An exposed strand edge is an awkward thing to bind: its backbone needs hydrogen-bond partners, while the side chains around it can be greasy, charged or both. This site, on an AMP-dependent synthetase/ligase domain-containing protein from Flavobacteriales, sets such an edge among hydrophobic helix faces and a lysine-bearing loop. All structures and binding effects described here were computed from modelled interfaces, not measured.

The target: MFCNVIGDGQKMPAAIIQPSFDFIKEWAVIHGIDVGKSNEAIISNEKVIERIQAEIDTLNEKFGNWEKIKRFELTPDVWSIEGGQLTPTLKLKRKIVMEKYIDLFHKIYG

The starting design, an 86-residue minibinder: GQAFIFLPFPNGTYALNIRLPEGDDDDDVEGSTATLYDLNADDDEPIVTLRANGEVEYESPLVQRIILYARRMLREFPKLFRFRHQ

Here is the predicted structure of the unmutated complex.
């Protein structure tokens, strides 16, 4: 029986993931995968998404049902001090991130 | 790489920011951090930042449980950014 019904009163974690883009490019070359050149192309690539989904599935095996990451979305954004997303001490300005992803948050959680 | 993990609980919404150290080798995930935020707070100040083996003072039973979850996630999630070349 699936337990992802809205209205149960319990909600599972969801993640917005900024991949390690240099690593993905290296991995893609090794496997002969053309992921394109932009971060936008990388996060839209079916093989990249499948590979990251496999890692999420492996991770989820180590967590209880309500601790599992239910859903993830990749972002092409690279958060930086220069871009204003990080403080000089490398802490994320969470309101800026939340403003960017608020529509996704509501799509997942209502 | 980084991630922003939403943690919606009935009595509060929190988030974890998992960060992999920039410029480090694939083999050193021990430098990763987890930063805990209260999404209902009025400012951007985090509740706490954790390293895998760091101690943290707990404030409430809910935050205590979230910190324990964050430590378990910190041990596993960074591996996602540097998956094996298979």
């Amino acid at each position: 029986m699936f337990c992802n019904v809205i209205g149960d009163g319990q909600k599972m974690p969801a993640a917005i993931i900024q991949p390690s883009f240099d690593f993905i490019k290296e991995w893609a070359v090794i496997h002969g995968i053309d992921v394109g050149k932009s971060n936008e192309a990388i996060i839209s690539n079916e093989k990249v998404i499948e590979r990251i989904q496999a890692e999420i599935d492996t991770l989820n095996e180590k967590f209880g049902n309500w601790e599992k990451i239910k859903r993830f979305e990749l972002t092409p954004d690279v958060w930086s001090i220069e871009g204003g997303q990080l403080t000089p001490t490398l802490k994320l300005k969470r309101k800026i991130v939340m403003e960017k992803y608020i529509d996704l948050f509501h799509k997942i959680y209502g | 790489g980084q991630a922003f993990i939403f943690l919606p609980f009935p009595n509060g919404t929190y988030a974890l920011n998992i960060r992999l150290p920039e410029g480090d080798d694939d083999d050193d995930v021990e430098g990763s951090t987890a930063t805990l935020y209260d999404l209902n707070a009025d400012d951007d100040e985090p509740i706490v930042t954790l390293r895998a083996n760091g101690e943290v003072e707990y404030e409430s039973p809910l935050v205590q449980r979230i910190i324990l979850y964050a430590r378990r996630m910190l041990r596993e999630f960074p591996k996602l950014f540097r998956f094996r070349h298979q």

The binder's Gln2, Phe4 and Phe6 paired backbone to backbone with target Gln18, Ile16 and Ala14, while its helix lay across target Leu59 and Phe63. At each step, a script made substitutions in the incumbent, the best binder so far.

In step 1, the E22L and Y69K variant was predicted to engage the target less strongly than the starting design did. Binder Tyr69 had rested against target Phe63 and hydrogen-bonded to the backbone of target Glu67. Lysine did neither, though it still touched Glu67. That loss probably outweighed a new contact between binder Leu22 and target Leu90.

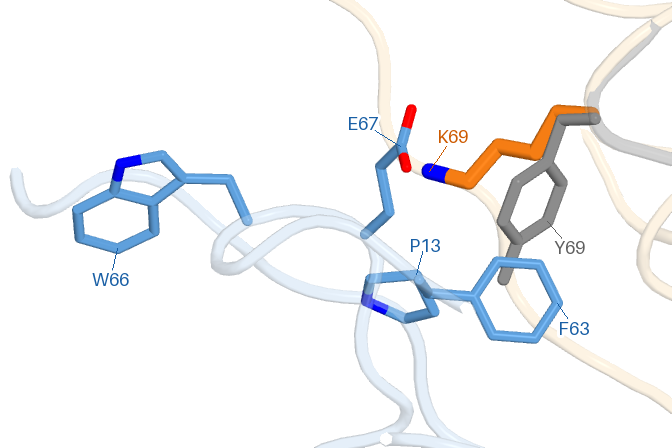
Y69K near target Phe63, Trp66 and Glu67, with the old side chain gray, the new one orange and target residues blue. Throughout, dashed lines are the polar contacts of just the one model drawn; the text follows the consensus of the predictions, so the two can differ.

Step 2 tried F4L and T33E: predicted binding held. Binder Leu4 kept the backbone pairing with target Ile16, trading contact with target Arg94 for Lys100. Binder Glu33 formed a salt bridge to target Lys91, but with no net gain, the starting design stayed.

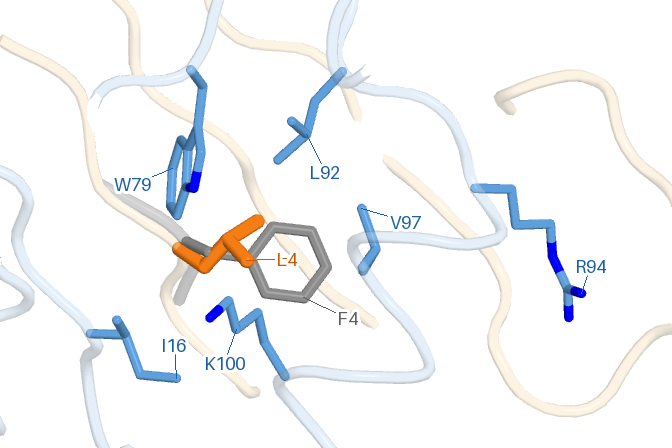
F4L among target Ile16, Trp79, Leu92, Val97 and Lys100.

With N17Q and D26E, in step 3, computed affinity was higher than the incumbent's. Binder Asn17 had simply leaned on target Leu92; glutamine, a methylene longer, also hydrogen-bonded to its backbone. Binder residue 26 made no lasting contact either way, so the extra reach at 17 is the likelier, though unisolated, explanation. Both substitutions were carried forward.

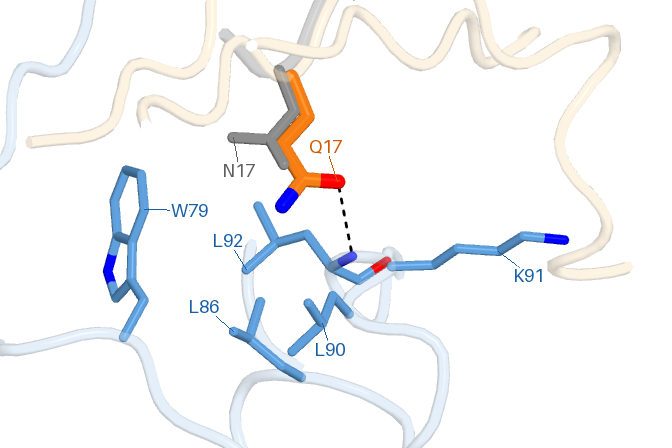
N17Q beside target Leu90, Lys91 and Leu92.

Consider step 4, G1Y with K79R. Relative to the new incumbent, predicted affinity was sharply lowered. Binder Tyr1 lay against target Pro19 and Ser20 but lacked glycine's backbone hydrogen bond to Ser20, and binder Gln17 lost its bond to target Leu92. Binder Arg79 found no stable partner. A bulky ring may have unsettled the strand's tip.

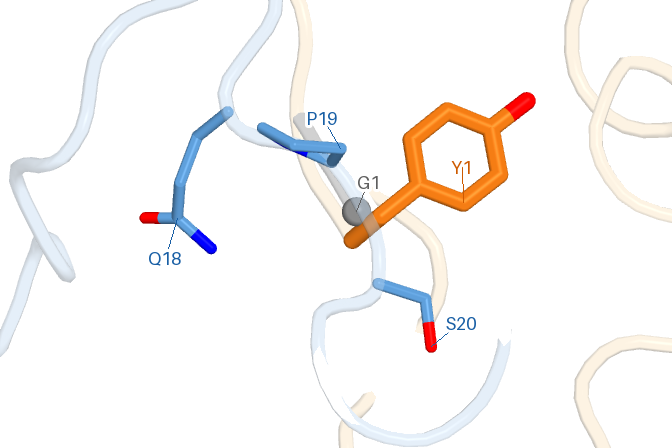
G1Y next to target Gln18, Pro19 and Ser20.

The step 5 variant, with G1Q, Q2Y, A3Y and F83Y, engaged the target less strongly than the incumbent in the model. Binder Tyr2 and Tyr3 reached target Leu86 and Ile17, but the hydrogen bond to target Ser20 disappeared again. Binder Phe83 had nestled among target Phe23, Trp27, Arg51 and Glu55, whereas tyrosine offered only a backbone bond to Arg51. Either loss could have mattered.

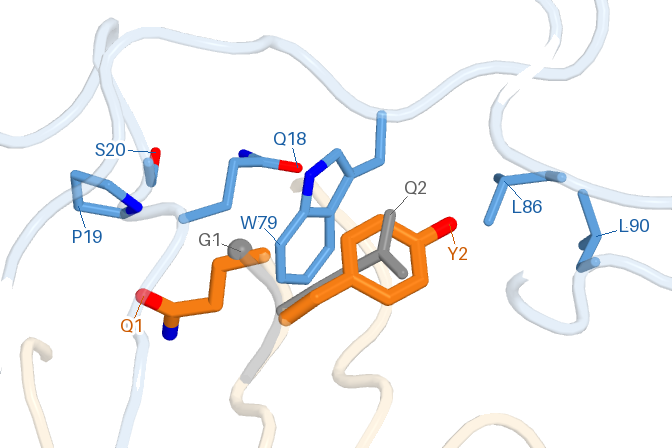
Q2Y and G1Q with target Gln18, Ser20, Trp79 and Leu86.

Step 6 combined G1S, P8E, Y69L and F81Y: predicted binding worsened greatly. The pose shifted, with binder Glu8 taking over the pairing to target Ala14 while binder Gln2 and Phe4 lost their original backbone partners. Proline has no backbone NH, so replacing it may have allowed the strand to pair in another register. Binder Leu69 also gave up the hydrogen bond to target Glu67.

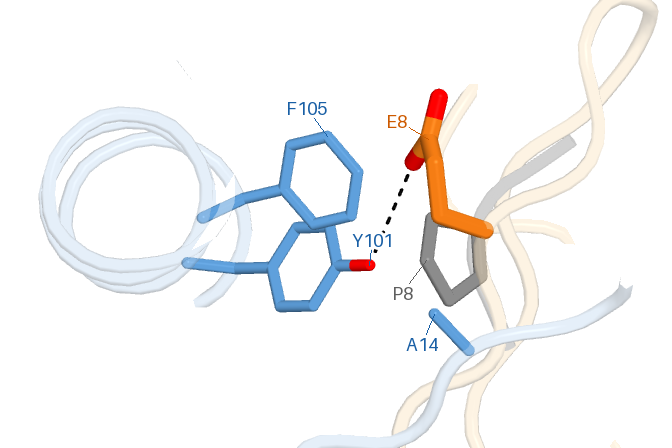
P8E near target Ala14, Tyr101 and Phe105, with the old binder laid onto the new pose.

For L80I and H85L, in step 7, modelled affinity seemed about the same as the incumbent's. Binder Ile80 still covered target Ile56 and Leu59, and binder Leu85 spread onto target Phe23 and Trp27. Losses elsewhere, including binder Gln17's bond to target Leu92, may have cancelled the extra packing. Neither substitution was kept.

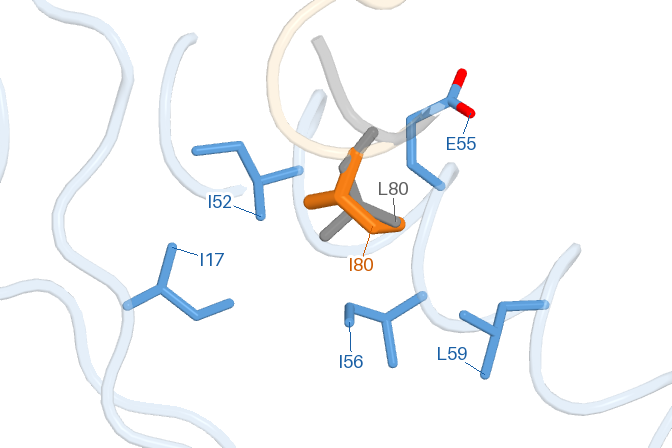
L80I among target Glu55, Ile56 and Leu59.

Take A3R and R72Q, in step 8. Predicted affinity fell far below the incumbent's. Neutral glutamine at binder position 72 lost the salt bridge to target Glu67, bonding instead to the backbone of target Lys62. Binder Arg3 only grazed the target, and the strand's tip lost its bonds to target Ser20 and Gln18. Both regions suffered, so the blame cannot be divided.

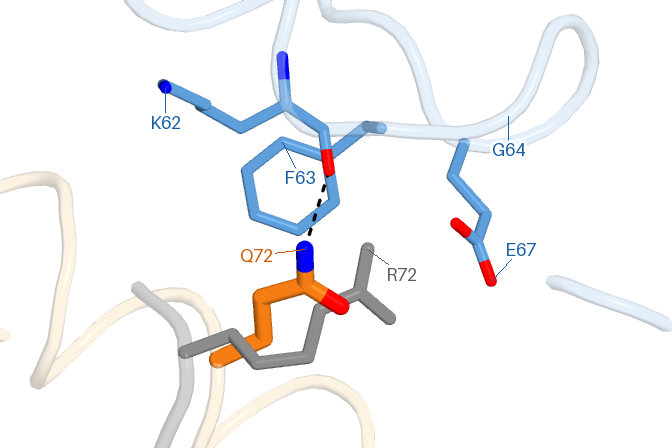
R72Q beside target Lys62, Phe63 and Glu67.

In step 9, the L7Y, E76D, F83L and Q86N variant was predicted to engage the target far less strongly than the incumbent. Binder Asp76 gained a salt bridge to target Lys62 but, being shorter, left target Leu59 and Phe63. Binder Leu83 no longer met target Phe23, and binder Asn86 let go of target His31. The new ion pair apparently could not repay these losses.

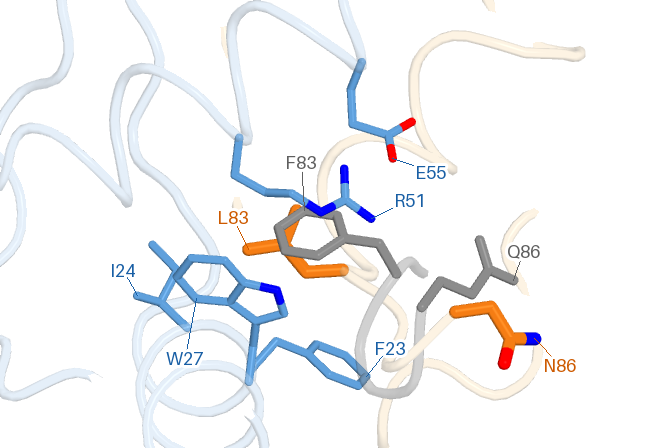
F83L and Q86N with target Phe23, Ile24, Trp27 and Arg51.

Step 10 brought F4V, P8I, Q17N and L62D: computed binding worsened greatly. The binder's strand slid by two residues, so that its positions 4, 6 and 8 paired with target Gln18, Ile16 and Ala14. As in step 6, slippage accompanied the loss of proline. Binder Asn17 also fell short of the hydrogen bond to target Leu92.

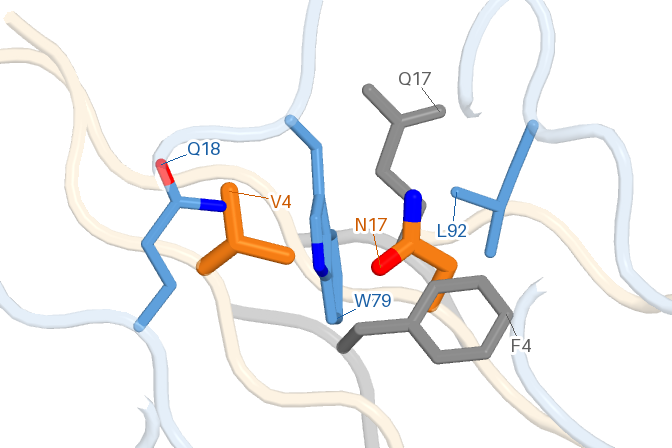
F4V and Q17N near target Gln18, Trp79 and Leu92, with the old binder laid onto the new pose.

With F6V, Y37K, A41Y and F83Y, in step 11, expected affinity was far lower than the incumbent's. The variant could not be placed reliably on the target, leaving no new contacts to interpret. Previously, binder Phe6 had sat against target Ile16, Phe105 and Tyr109, and binder Tyr37 had bonded to the backbone of target Leu92, so several anchors were altered at once.

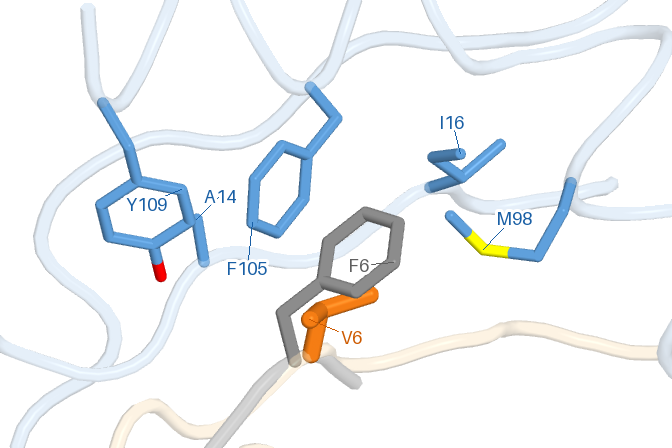
F6V near target Ile16, Phe105 and Tyr109, with the variant laid onto the earlier design's pose.

Consider P8M and P10E, in step 12. Relative to the incumbent, predicted affinity was greatly lowered. Binder Glu10 found the backbone of target Lys11, but the strand slipped again, pairing binder Met8 with target Ala14 and binder Phe4 with target Gln18. Charged, branched and flexible replacements had now all accompanied a shift, suggesting that proline's backbone was what mattered.

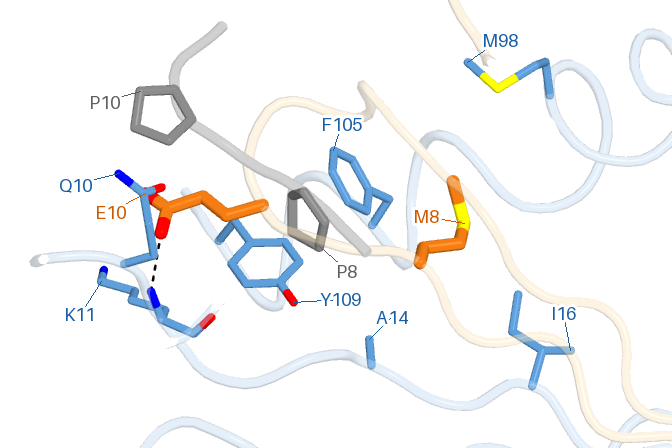
P8M and P10E near target Lys11, Ala14, Phe105 and Tyr109, with the old binder laid onto the new pose.

The step 13 variant, carrying F4L, S32N, F77M and K79R, was predicted to engage the target more strongly than the incumbent did. Binder Arg79 formed a salt bridge with target Glu55, which lysine had only brushed, and lay against target Thr58. Binder Leu4 added target Lys100, and binder Gln17 gained a bond to the backbone of target Leu90. The binder's Met77 made less contact than phenylalanine had, and its Asn32 made none that lasted. Since F4L and K79R had each appeared earlier without a gain, context apparently mattered. All four substitutions were carried forward.

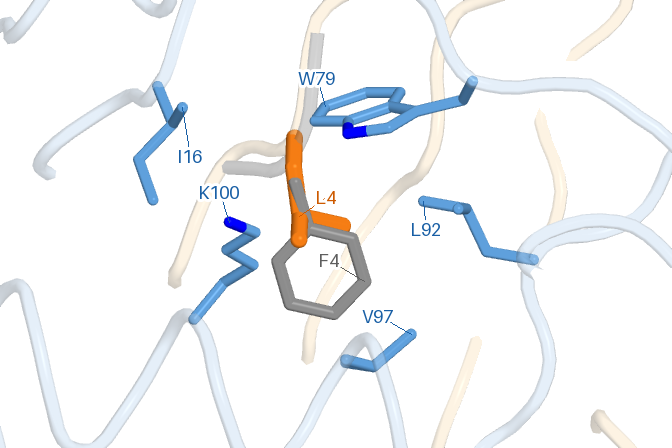
F4L with target Ile16, Leu92, Val97 and Lys100.

Step 14 introduced N40D, R65S, E76Q and Q86D: modelled binding held, and the incumbent stayed. Binder Gln76 kept glutamate's contacts with target Leu59, Lys62 and Phe63, hinting that length counted for more than charge there. Binder Asp86 lost the bond to target His31, while new contacts formed around target Phe2.

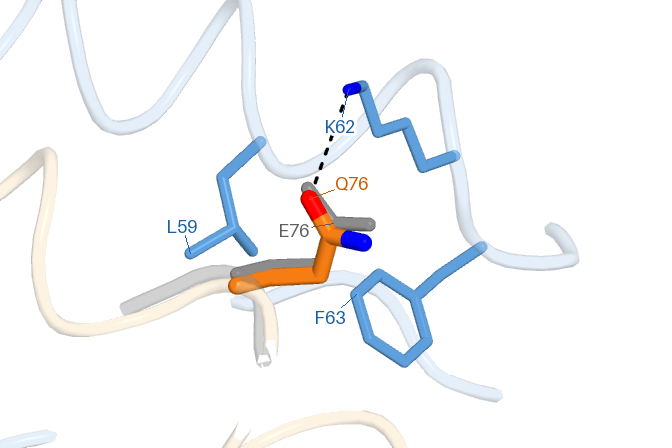
E76Q against target Leu59, Lys62 and Phe63.

For F6M, A41W, T49Q and F81Y, in step 15, computed affinity was lower than the incumbent's. Binder Met6 stayed paired with target Ala14 but left target Ile16, Lys100, Tyr101 and Leu104 for Phe105 and Tyr109. Binder Tyr81 exchanged target Ile17 for Ser20, while binder positions 41 and 49 kept their contacts. Poorer hydrophobic packing is a plausible cause.

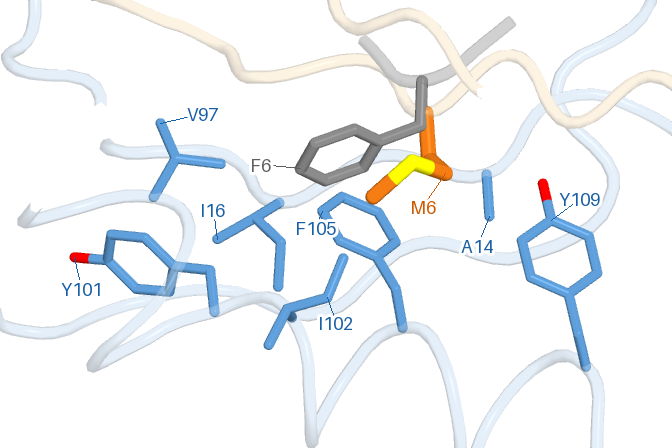
F6M among target Ala14, Ile16, Tyr101, Phe105 and Tyr109.

Take L68D and L80I, in step 16. Predicted affinity was neither appreciably raised nor lowered. Binder position 68 remained out of the interface, and binder Ile80 added target Ile17 and Leu59 to leucine's contacts. The two isomers seemed to serve this greasy patch about equally, and the incumbent stood.

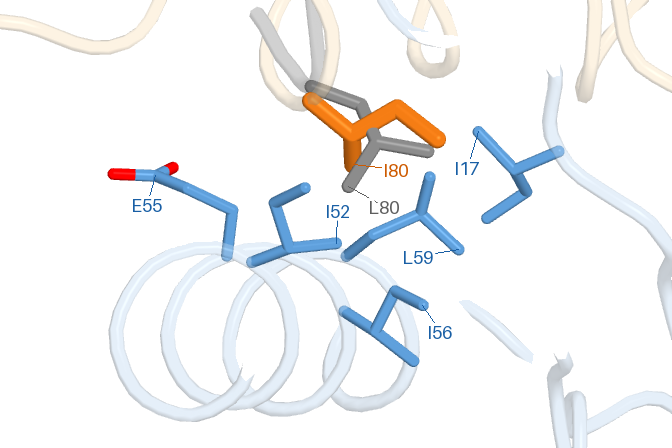
L80I beside target Ile17, Glu55, Ile56 and Leu59.

In step 17, the L7F, R19V, L80I and F81Y variant engaged the target less strongly than the incumbent in the model. Binder Phe7 still met target Pro13, but the short binder Val19 scarcely reached target Leu90, and binder Ile80 traded target Ile56 for Ile17. As in step 15, binder Tyr81 touched target Ser20 while binder Gly1 lost its bond there, so the added hydroxyl may have crowded that corner.

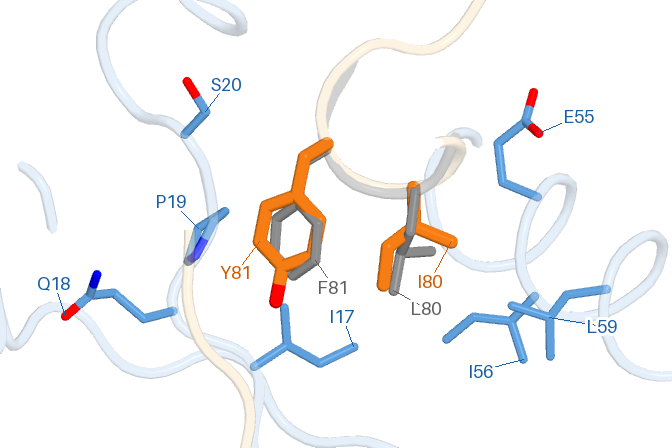
F81Y and L80I with target Ile17, Pro19, Ser20 and Glu55.

Step 18 paired T33E with L80I: predicted binding worsened. Binder Glu33 again formed a salt bridge to target Lys91, but the pose shifted, breaking the original strand pairing with target Gln18 and Ile16, and binder Ile80 lost target Ile56. Each substitution had been tolerated in other company, and the contacts do not explain why this pair moved the binder.

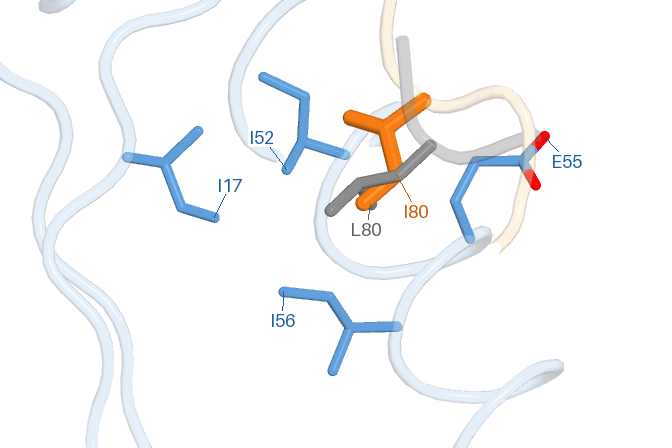
L80I near target Ile17, Ile52, Glu55 and Ile56.

With Q2L, I5N, T49S and M73F, in step 19, expected affinity was far lower than the incumbent's. Binder Leu2 still touched target Trp79 but no longer paired with target Gln18, and binder Gly1 released target Ser20. Binder Ser49 nearly lost target Lys91. A frayed strand tip probably cost more than binder Phe73 gained by reaching target Phe2.

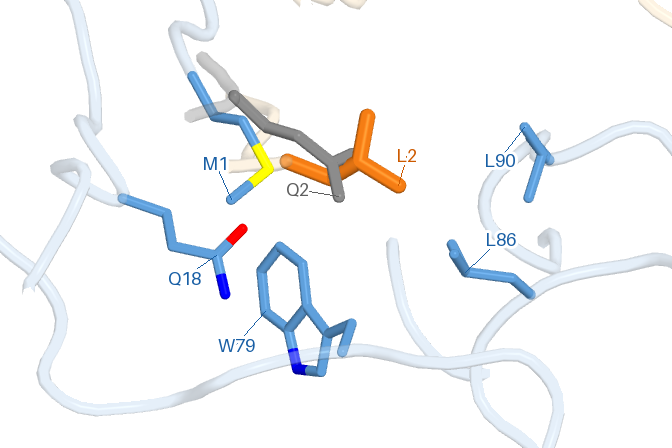
Q2L beside target Gln18, Trp79 and Leu86.

The best design overall was the one from step 13, predicted to bind better than the start and with a confidently modelled interface. It carried F4L, N17Q, D26E, S32N, F77M and K79R.

Its sequence: GQALIFLPFPNGTYALQIRLPEGDDEDDVEGNTATLYDLNADDDEPIVTLRANGEVEYESPLVQRIILYARRMLREMPRLFRFRHQ

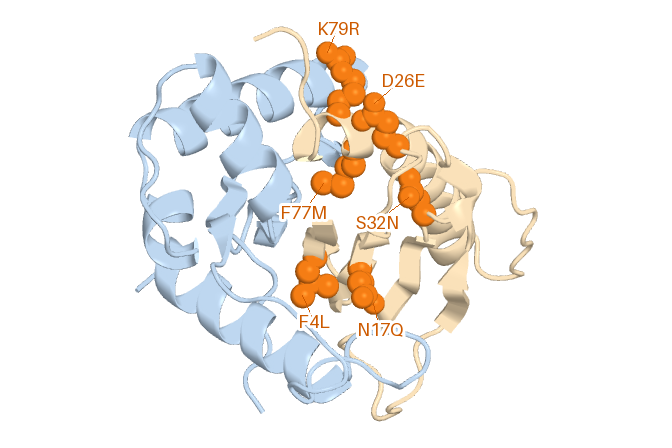
The final complex, with the target pale blue, the binder pale orange and side chains that differ from the start as orange spheres.

Because substitutions always came in groups, the lessons for single positions are inferences. Above all, the predictions favor a binder strand held in register, with positions 2, 4 and 6 paired to target Gln18, Ile16 and Ala14. On the binder, that points to Gly1 and Gln2 at the tip, leucine or phenylalanine at 4, phenylalanine at 6 and proline at 8. Nearby, they favor binder Gln17, long enough to hydrogen-bond to the backbone of target Leu90 and Leu92, supported by the binder's Arg19 and Tyr37.

Along the binder's helix, the predictions favor Tyr69 and Arg72 facing target Phe63 and Glu67, glutamate or glutamine at 76, arginine at 79 within reach of target Glu55, and leucine at 80, where isoleucine brought no gain. Phenylalanine is preferred at binder positions 81 and 83, the latter against target Phe23 and Trp27. They argue against bulk at the strand's tip, against removing its proline, and against accepting a new salt bridge at the price of backbone pairing or hydrophobic packing.